Mutating an antibody Fv against a DUF3189 family protein

A phenylalanine at the start of a short helix, with a second one beside it, is the landmark of this site on a DUF3189 family protein from Alkaliphilus. The binder is an antibody Fv with two chains, VH and VL, each numbered sequentially rather than by an antibody scheme. Nothing here is measured: all structures and outcomes come from a structure prediction model.

Target sequence: MKYIYVFKKNDYAALLAAYIHLKMDYKHIKTKAIEPMKLFFMGIDHKLNEVYIIKSSCKIKILINILNGLATIFNHSIIIINLSKYDSFFYRINKKELNRSINKRMLEWRL

Starting design: VH: QVQLQESGPGLVKPSQTLSLTCTVSGGSSSSSRSFWSWIRQPPGKGLEWIGVIASSGDTLYSPSLKSRVSISWDTSKNQFSLKLSSVTPADTAVYYCARLEEDEGGVYFAYWGQGTMVTVSS VL: QSALTQPPSVSGTPGQSVTISCAGANNIIEDSDDLSWYQQLPGTAPKLMIYKVSSRPSGIPDRFSGSKSGNTASLTISGLQAEDEADYYCASIHDSFLTVFGTGTKLTVL

Modelled complex:
Amino acid sequence: MKYIYVFKKNDYAALLAAYIHLKMDYKHIKTKAIEPMKLFFMGIDHKLNEVYIIKSSCKIKILINILNGLATIFNHSIIIINLSKYDSFFYRINKKELNRSINKRMLEWRL
Amino acid sequence: QVQLQESGPGLVKPSQTLSLTCTVSGGSSSSSRSFWSWIRQPPGKGLEWIGVIASSGDTLYSPSLKSRVSISWDTSKNQFSLKLSSVTPADTAVYYCARLEEDEGGVYFAYWGQGTMVTVSS
Amino acid sequence: QSALTQPPSVSGTPGQSVTISCAGANNIIEDSDDLSWYQQLPGTAPKLMIYKVSSRPSGIPDRFSGSKSGNTASLTISGLQAEDEADYYCASIHDSFLTVFGTGTKLTVL
């Protein structure tokens, strides 16, 4: 299974989600500019799922449609996690609430 | 309606720390989605954003001022403060506090204080 | 320099329409709807006129309208009145959580 985290503005949120998914230490994440429209492999989780992040330069819905189309063509099983909720100013400045919200979603998905 | 009022000294000597307080009153001010900002305007010039504080205590500062600026919130007094260290005459400006609101699709300065003039001079 | 550039001044006569532009560097305006406009009357604090590109807060006359095309936002004032004489600023949030004010436009009513 391939998990693909999709975002547009909040590079930190994407890194945080991937680190939590992979059970990596996320307390000292340093945000760097992520090249848009490029799929970045982040690691393999304990259930042998692959974890990716991708920054969109277009509307998120368009990128999701592209990824689903590619998965169908290449017969891959993918799960797309849309992080566009965290592109808001509230979550870009309020890292405490961001961390709480992402951790809550990971528990709900049993990741 | 939410009302904002700046207070503090109108004259500060060079090399000292400029310290201002914004008192928030009226309306429902308890939302976790409210942000509190300082903006300044040198005489005859445009608006310059200084920084913002979220209800969580998280801050973001203008890069040009980051080394000298501190914004803090006092929940017990419903106030937030600006400290700007090592001031020079270039820091002479009208200082505004403002409430920043976000809705889906935008962020904007919904409410402004009346502004307070701070002169930095010997 | 500011990432949001406005003409230093515009003018019009009562009853006319005027448009104030706000040109973004890069894609700051094209990629976001968090652009707002502020009116500053002489000696007063700025007042929110338009948010989310084209939305008017309660109490703002409908002769004030906002739009964007590409990486340029516009504030249009129809039925120009003497009391509209003021400084006008656009503002947006761009990259790394920065709030950016435009360079400002003095509107003169002739």

At the start, VH Phe35, Leu100, Glu102 and Val107 and VL Ile93 and Phe97 surround that landmark, target Phe89. VH Arg33 lies against target Phe90, and VH Ser56 hydrogen-bonds to target Asn94. Each trial mutates the incumbent, the best design so far, and is compared with it.

Trial 1 changes VH glutamate 102 to phenylalanine, VH valine 107 to tryptophan and VL aspartate 34 to tyrosine. Glu102 contacts target Ser88 and Phe89 and hydrogen-bonds to the backbone of Phe89 and Phe90; Val107 meets Phe89, and Asp34 grazes target Arg92. The set is predicted to weaken binding. No reliable pose emerges, perhaps because phenylalanine cannot make those hydrogen bonds and the added rings crowd the site.

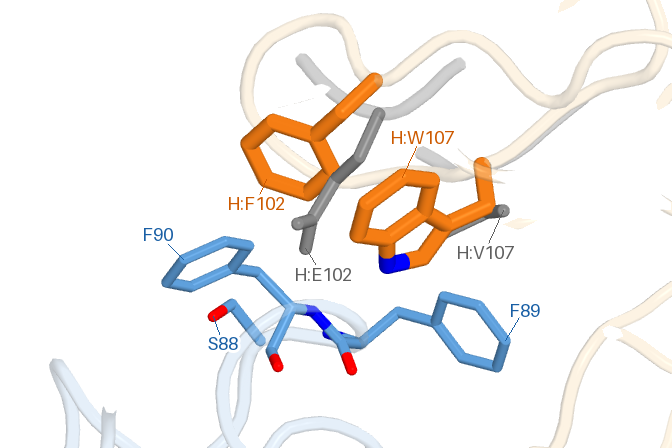
VH glutamate 102 to phenylalanine and valine 107 to tryptophan are overlaid on the earlier pose, with old side chains gray, new ones orange, and target Ser88, Phe89 and Phe90 blue. The close-ups each come from a single predicted structure, whose polar contacts are dashed; the text counts only contacts that most of the models share.

Trial 2 takes VH leucine 60 to phenylalanine, VL serine 32 to valine and VL phenylalanine 97 to leucine. Leu60 and Ser32 brush target Ile93 and Lys9, respectively, while Phe97 rests against target Phe89 and Arg92. The variant comes out behind in the prediction. Its placement is uncertain, so contacts cannot explain why.

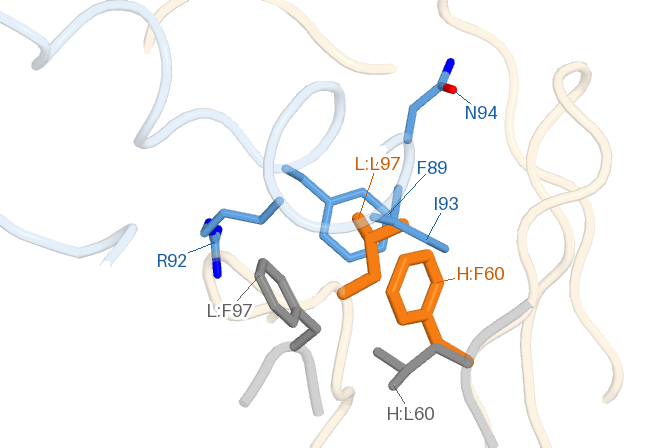
VL phenylalanine 97 to leucine and VH leucine 60 to phenylalanine are overlaid on the earlier pose near target Phe89, Arg92 and Ile93.

In trial 3, the mutations are VH aspartate 58 to glutamate and VH glutamate 102 to asparagine. Both original residues hydrogen-bond to the target backbone, Asp58 at Lys95 and Glu102 at Phe89 and Phe90. Together the mutations are predicted to diminish binding. The model finds no dependable arrangement. Hydrogen bonds are sensitive to distance, and the shorter asparagine may not reach.

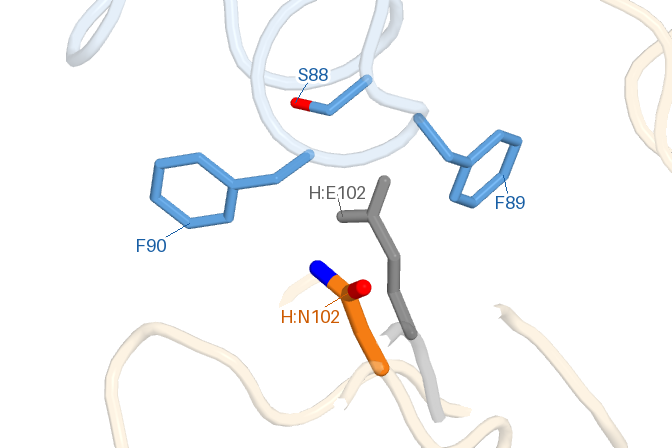
VH glutamate 102 to asparagine is superimposed on the earlier pose beside target Ser88, Phe89 and Phe90.

Trial 4 changes VH phenylalanine 35 to glycine, VL isoleucine 93 to valine and VL phenylalanine 97 to tyrosine. All three touch target Phe89; Phe35 also reaches target Phe90 and Ile93, and Phe97 target Arg92. In the prediction, this combination falls behind. It has no trustworthy pose, and the cost cannot be assigned to any one of these neighbors of Phe89.

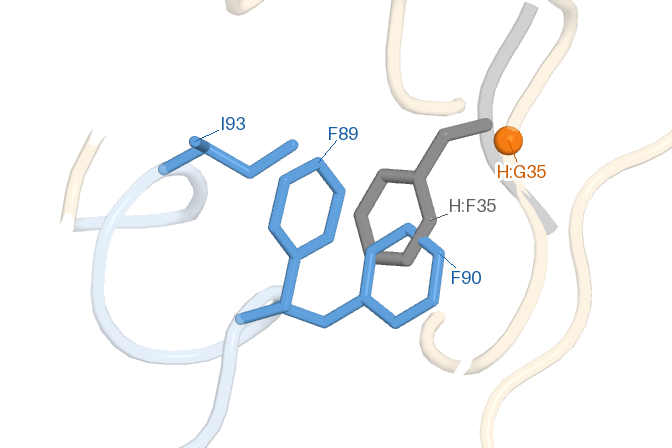
VH phenylalanine 35 to glycine is shown with target Phe89, Phe90 and Ile93.

Trial 5 converts VH phenylalanine 35, VH glutamate 102 and VL isoleucine 93 to leucine. Each original side chain contacts target Phe89. Binding is predicted to weaken, and the complex is not confidently placed. Leucine could supply nonpolar contact, but its side chain cannot replace the glutamate's hydrogen bonds, which may be part of the cause.

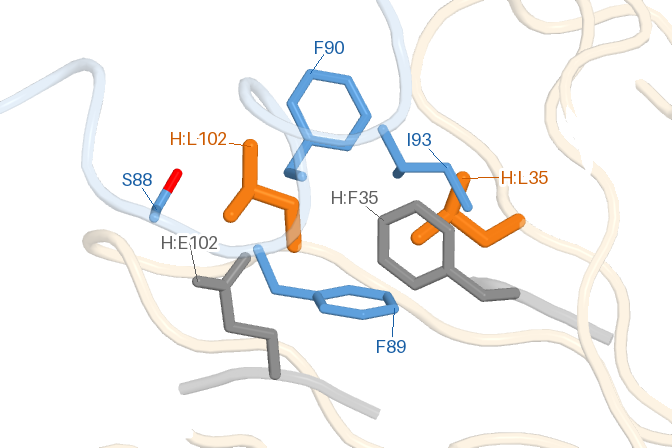
VH phenylalanine 35 to leucine and glutamate 102 to leucine appear with target Ser88, Phe89, Phe90 and Ile93.

Trial 6 takes VH aspartate 58 to threonine, VH glutamate 102 to serine and VL aspartate 34 to serine. The VH pair bond to the target backbone, and Asp34 skims target Arg92. These mutations are predicted to diminish binding. The pose is unresolved; one plausible factor is that serine is too short to stand in for Glu102.

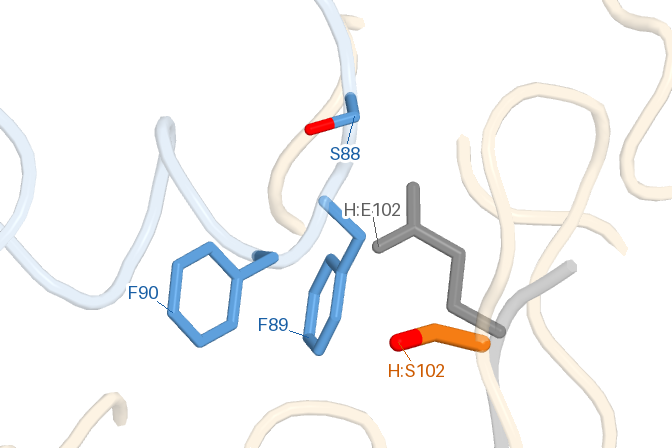
VH glutamate 102 to serine is overlaid on the earlier pose by target Ser88, Phe89 and Phe90.

Trial 7 changes VH phenylalanine 35 to glycine, VH aspartate 58 to serine and VH leucine 60 to glycine. Phe35 spans target Phe89, Phe90 and Ile93, Asp58 bonds to the backbone of target Lys95, and Leu60 grazes target Ile93. The design comes out behind in the prediction. With no reliable geometry, lost packing cannot be distinguished from a lost hydrogen bond.

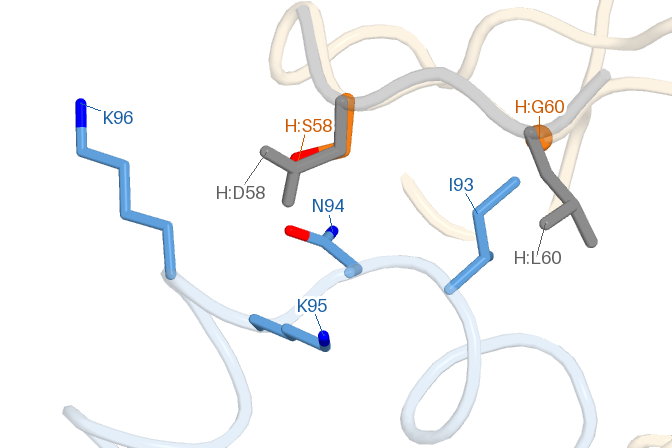
VH aspartate 58 to serine and leucine 60 to glycine are superimposed on the earlier pose near target Ile93 through Lys96.

Trial 8 pairs VH aspartate 58 to serine with VL isoleucine 28 to leucine. Asp58 has its bond to target Lys95, whereas Ile28 makes no consistent target contact. The pair is predicted to weaken binding, so the starting design remains the incumbent. No convincing pose shows whether the cause is direct or an indirect effect on the VL loop.

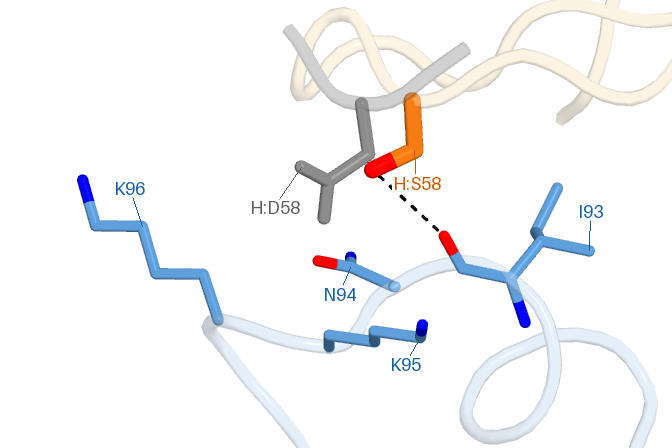
VH aspartate 58 to serine is drawn with target Ile93 through Lys96.

Trial 9 changes VH glycine 105 to histidine and, in VL, aspartate 31 to glutamine, isoleucine 93 to valine and phenylalanine 97 to proline. The first two have no lasting target contact; the other two meet target Phe89, and Phe97 also meets Arg92. The set is predicted to boost binding and becomes the incumbent. Val93 keeps the Phe89 contact, Gln31 brushes target Lys8 and Ser57, and neither His105 nor Pro97 engages steadily. Elsewhere, VH Asp58 now packs against target Ile93. Proline may reshape its loop and alter how the Fv sits, but the contacts offer no clear explanation.

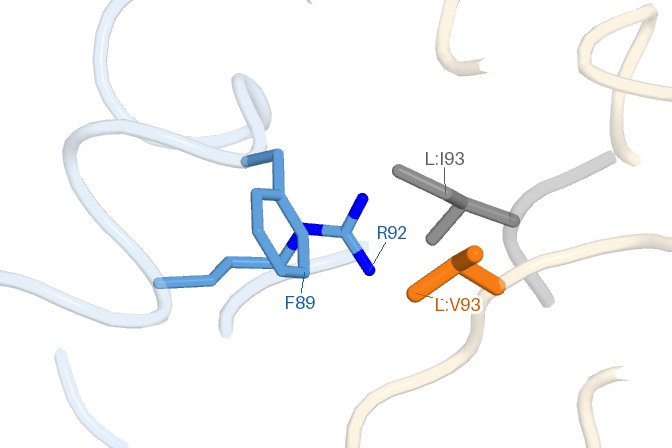
VL isoleucine 93 to valine appears beside target Phe89 and Arg92.

Trial 10 takes VH valine 52 to glutamine and VH alanine 54 to tyrosine. In this incumbent, Val52 lies against target Phe89, and Ala54 just reaches target Ile93 and Asn94. The prediction puts the variant behind. It yields no dependable pose, though a polar amide may be a poor neighbor for the Phe89 ring.

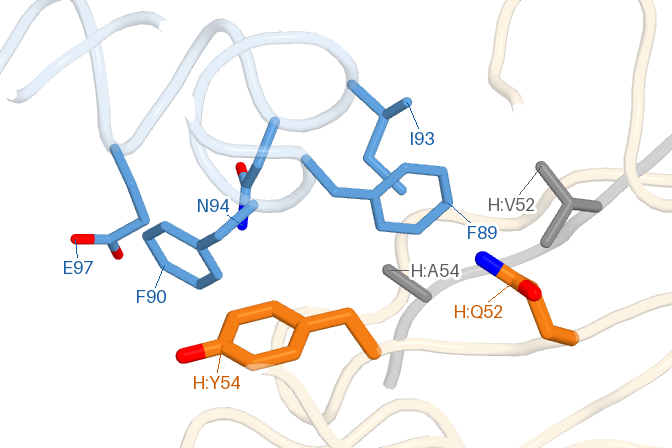
VH alanine 54 to tyrosine and valine 52 to glutamine are shown with target Phe89, Phe90, Ile93 and Asn94.

Trial 11 changes VH alanine 54 to tyrosine, VH aspartate 58 to alanine and VL aspartate 95 to serine. Ala54 lightly touches target Ile93 and Asn94, Asp58 packs against both, and Asp95 grazes target Lys9 and Arg92. Predicted to strengthen binding, all three are carried forward. Tyr54 meets target Phe90, Ala58 retains the packing, and Ser95 still brushes Arg92. The new aromatic contact plausibly helps. Since trial 10 also contains Tyr54, suspicion there shifts toward Gln52, although neither mutation is tested alone.

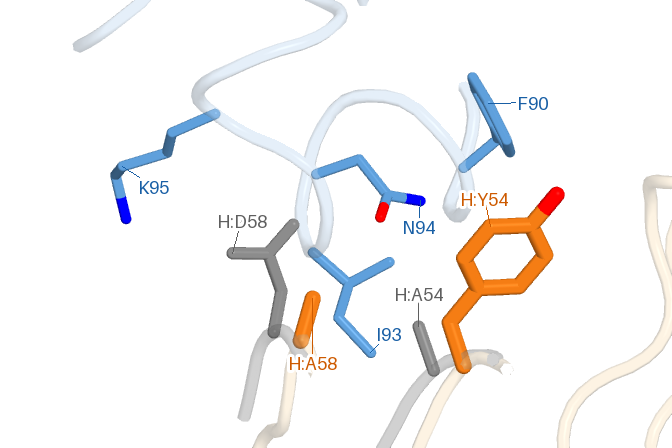
VH aspartate 58 to alanine and alanine 54 to tyrosine appear with target Phe90, Ile93, Asn94 and Lys95.

In trial 12, the mutations are VH tyrosine 54 to leucine and VH leucine 100 to phenylalanine. The old residues contact target Phe90 and Phe89, respectively. The exchange is predicted to diminish binding and is discarded. Both replacements keep their partners, but VH Arg33 loses Phe90, VH Leu60 loses its contact with Phe89, and VL Ser32 loses a hydrogen bond to target Lys9. Redistributing bulk may shift the whole interface.

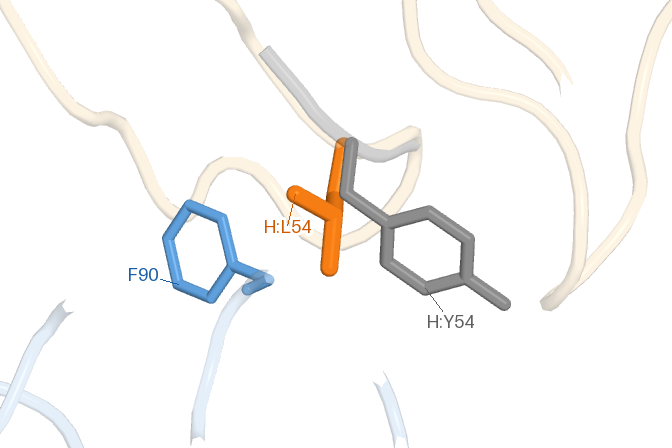
VH tyrosine 54 to leucine is shown by target Phe90, with the old binder overlaid on the new pose.

Trial 13 takes VL histidine 94 to aspartate and VL leucine 98 to threonine. His94 skims target Lys9, Asp87 and Arg92, and Leu98 rests against Arg92. This design comes out ahead in the prediction and replaces the incumbent. Asp94 hydrogen-bonds to Arg92 through its own backbone, while Thr98 has no steady partner. VL Pro97 gains contact with target Phe89, Arg92 and Ile93, and VH Leu60 leaves Phe89. The benefit may come from the VL loop settling against the helix, with an acidic residue suiting this basic neighborhood.

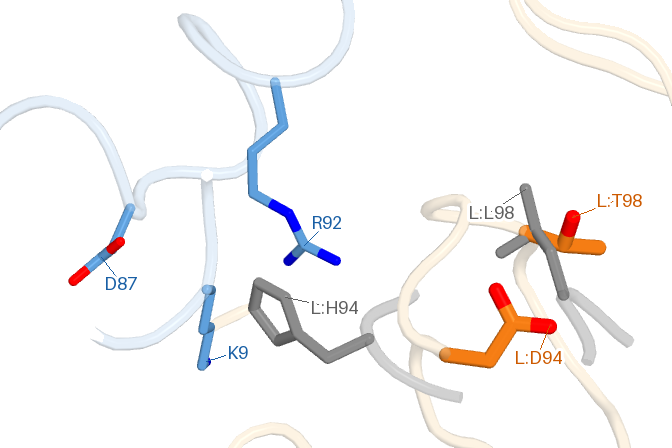
VL histidine 94 to aspartate and leucine 98 to threonine are drawn with target Lys9, Asp87 and Arg92.

Trial 14 changes VH phenylalanine 35 to glycine, VH leucine 60 to glycine and VL serine 32 to aspartate. Phe35 contacts target Phe89, Phe90 and Ile93, Leu60 meets target Ile93, and Ser32 hydrogen-bonds to target Lys9. The mutations are predicted to boost binding and are kept. Asp32 packs against Lys9 and forms a salt bridge with it. The glycines make little or no contact, and VL Pro97 loses target Ile93, but VH framework residue Trp49 now reaches Phe89, and VH Tyr54 extends to target Ile93 and Asn94. Charge pairing and room for these other rings may both contribute. Gly35 also appears in trials 4 and 7, and Gly60 in trial 7, so their value probably depends on the surrounding mutations.

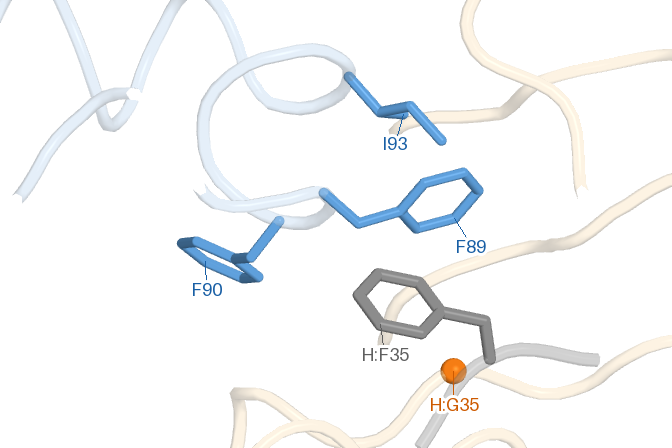
VH phenylalanine 35 to glycine appears alongside target Phe89, Phe90 and Ile93.

The design from trial 14 is the best overall and comes out far ahead of the start in the prediction. It combines the mutations of trials 9, 11, 13 and 14.

Final design: VH: QVQLQESGPGLVKPSQTLSLTCTVSGGSSSSSRSGWSWIRQPPGKGLEWIGVIYSSGATGYSPSLKSRVSISWDTSKNQFSLKLSSVTPADTAVYYCARLEEDEHGVYFAYWGQGTMVTVSS VL: QSALTQPPSVSGTPGQSVTISCAGANNIIEQDDDLSWYQQLPGTAPKLMIYKVSSRPSGIPDRFSGSKSGNTASLTISGLQAEDEADYYCASVDSSPTTVFGTGTKLTVL

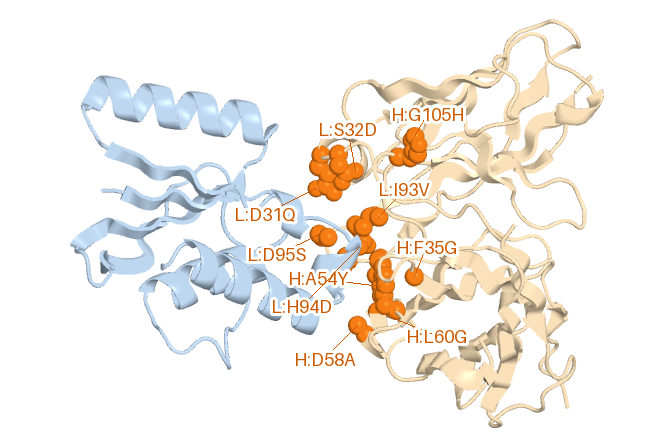
The whole final complex shows the target in pale blue, the binder in pale orange, and side chains that differ from the start as orange spheres.

The predictions favor a nonpolar enclosure for target Phe89, here VH Trp49 and Leu100 with VL Val93 and Pro97. Along the helix, they favor an aromatic residue at VH 54, which shares target Phe90 with VH Arg33, and small residues, VH Ser56 and Ala58, beside target Asn94. The polar anchors include VH Glu102 on the backbone at the helix start, an acid at VL 32 facing target Lys9, and backbone hydrogen bonds from VL Gln31 and Asp94 to target Lys8 and Arg92.

Every variant that replaces VH Glu102 falls behind, so the predictions favor keeping it. They also discourage glutamine at VH 52 and the pairing of leucine at VH 54 with phenylalanine at VH 100. Because the mutations come in groups, these preferences are inferences. More bulk is not consistently favored: the best modelled design gives up the rings at VH 35 and VL 97 while other side chains enclose target Phe89.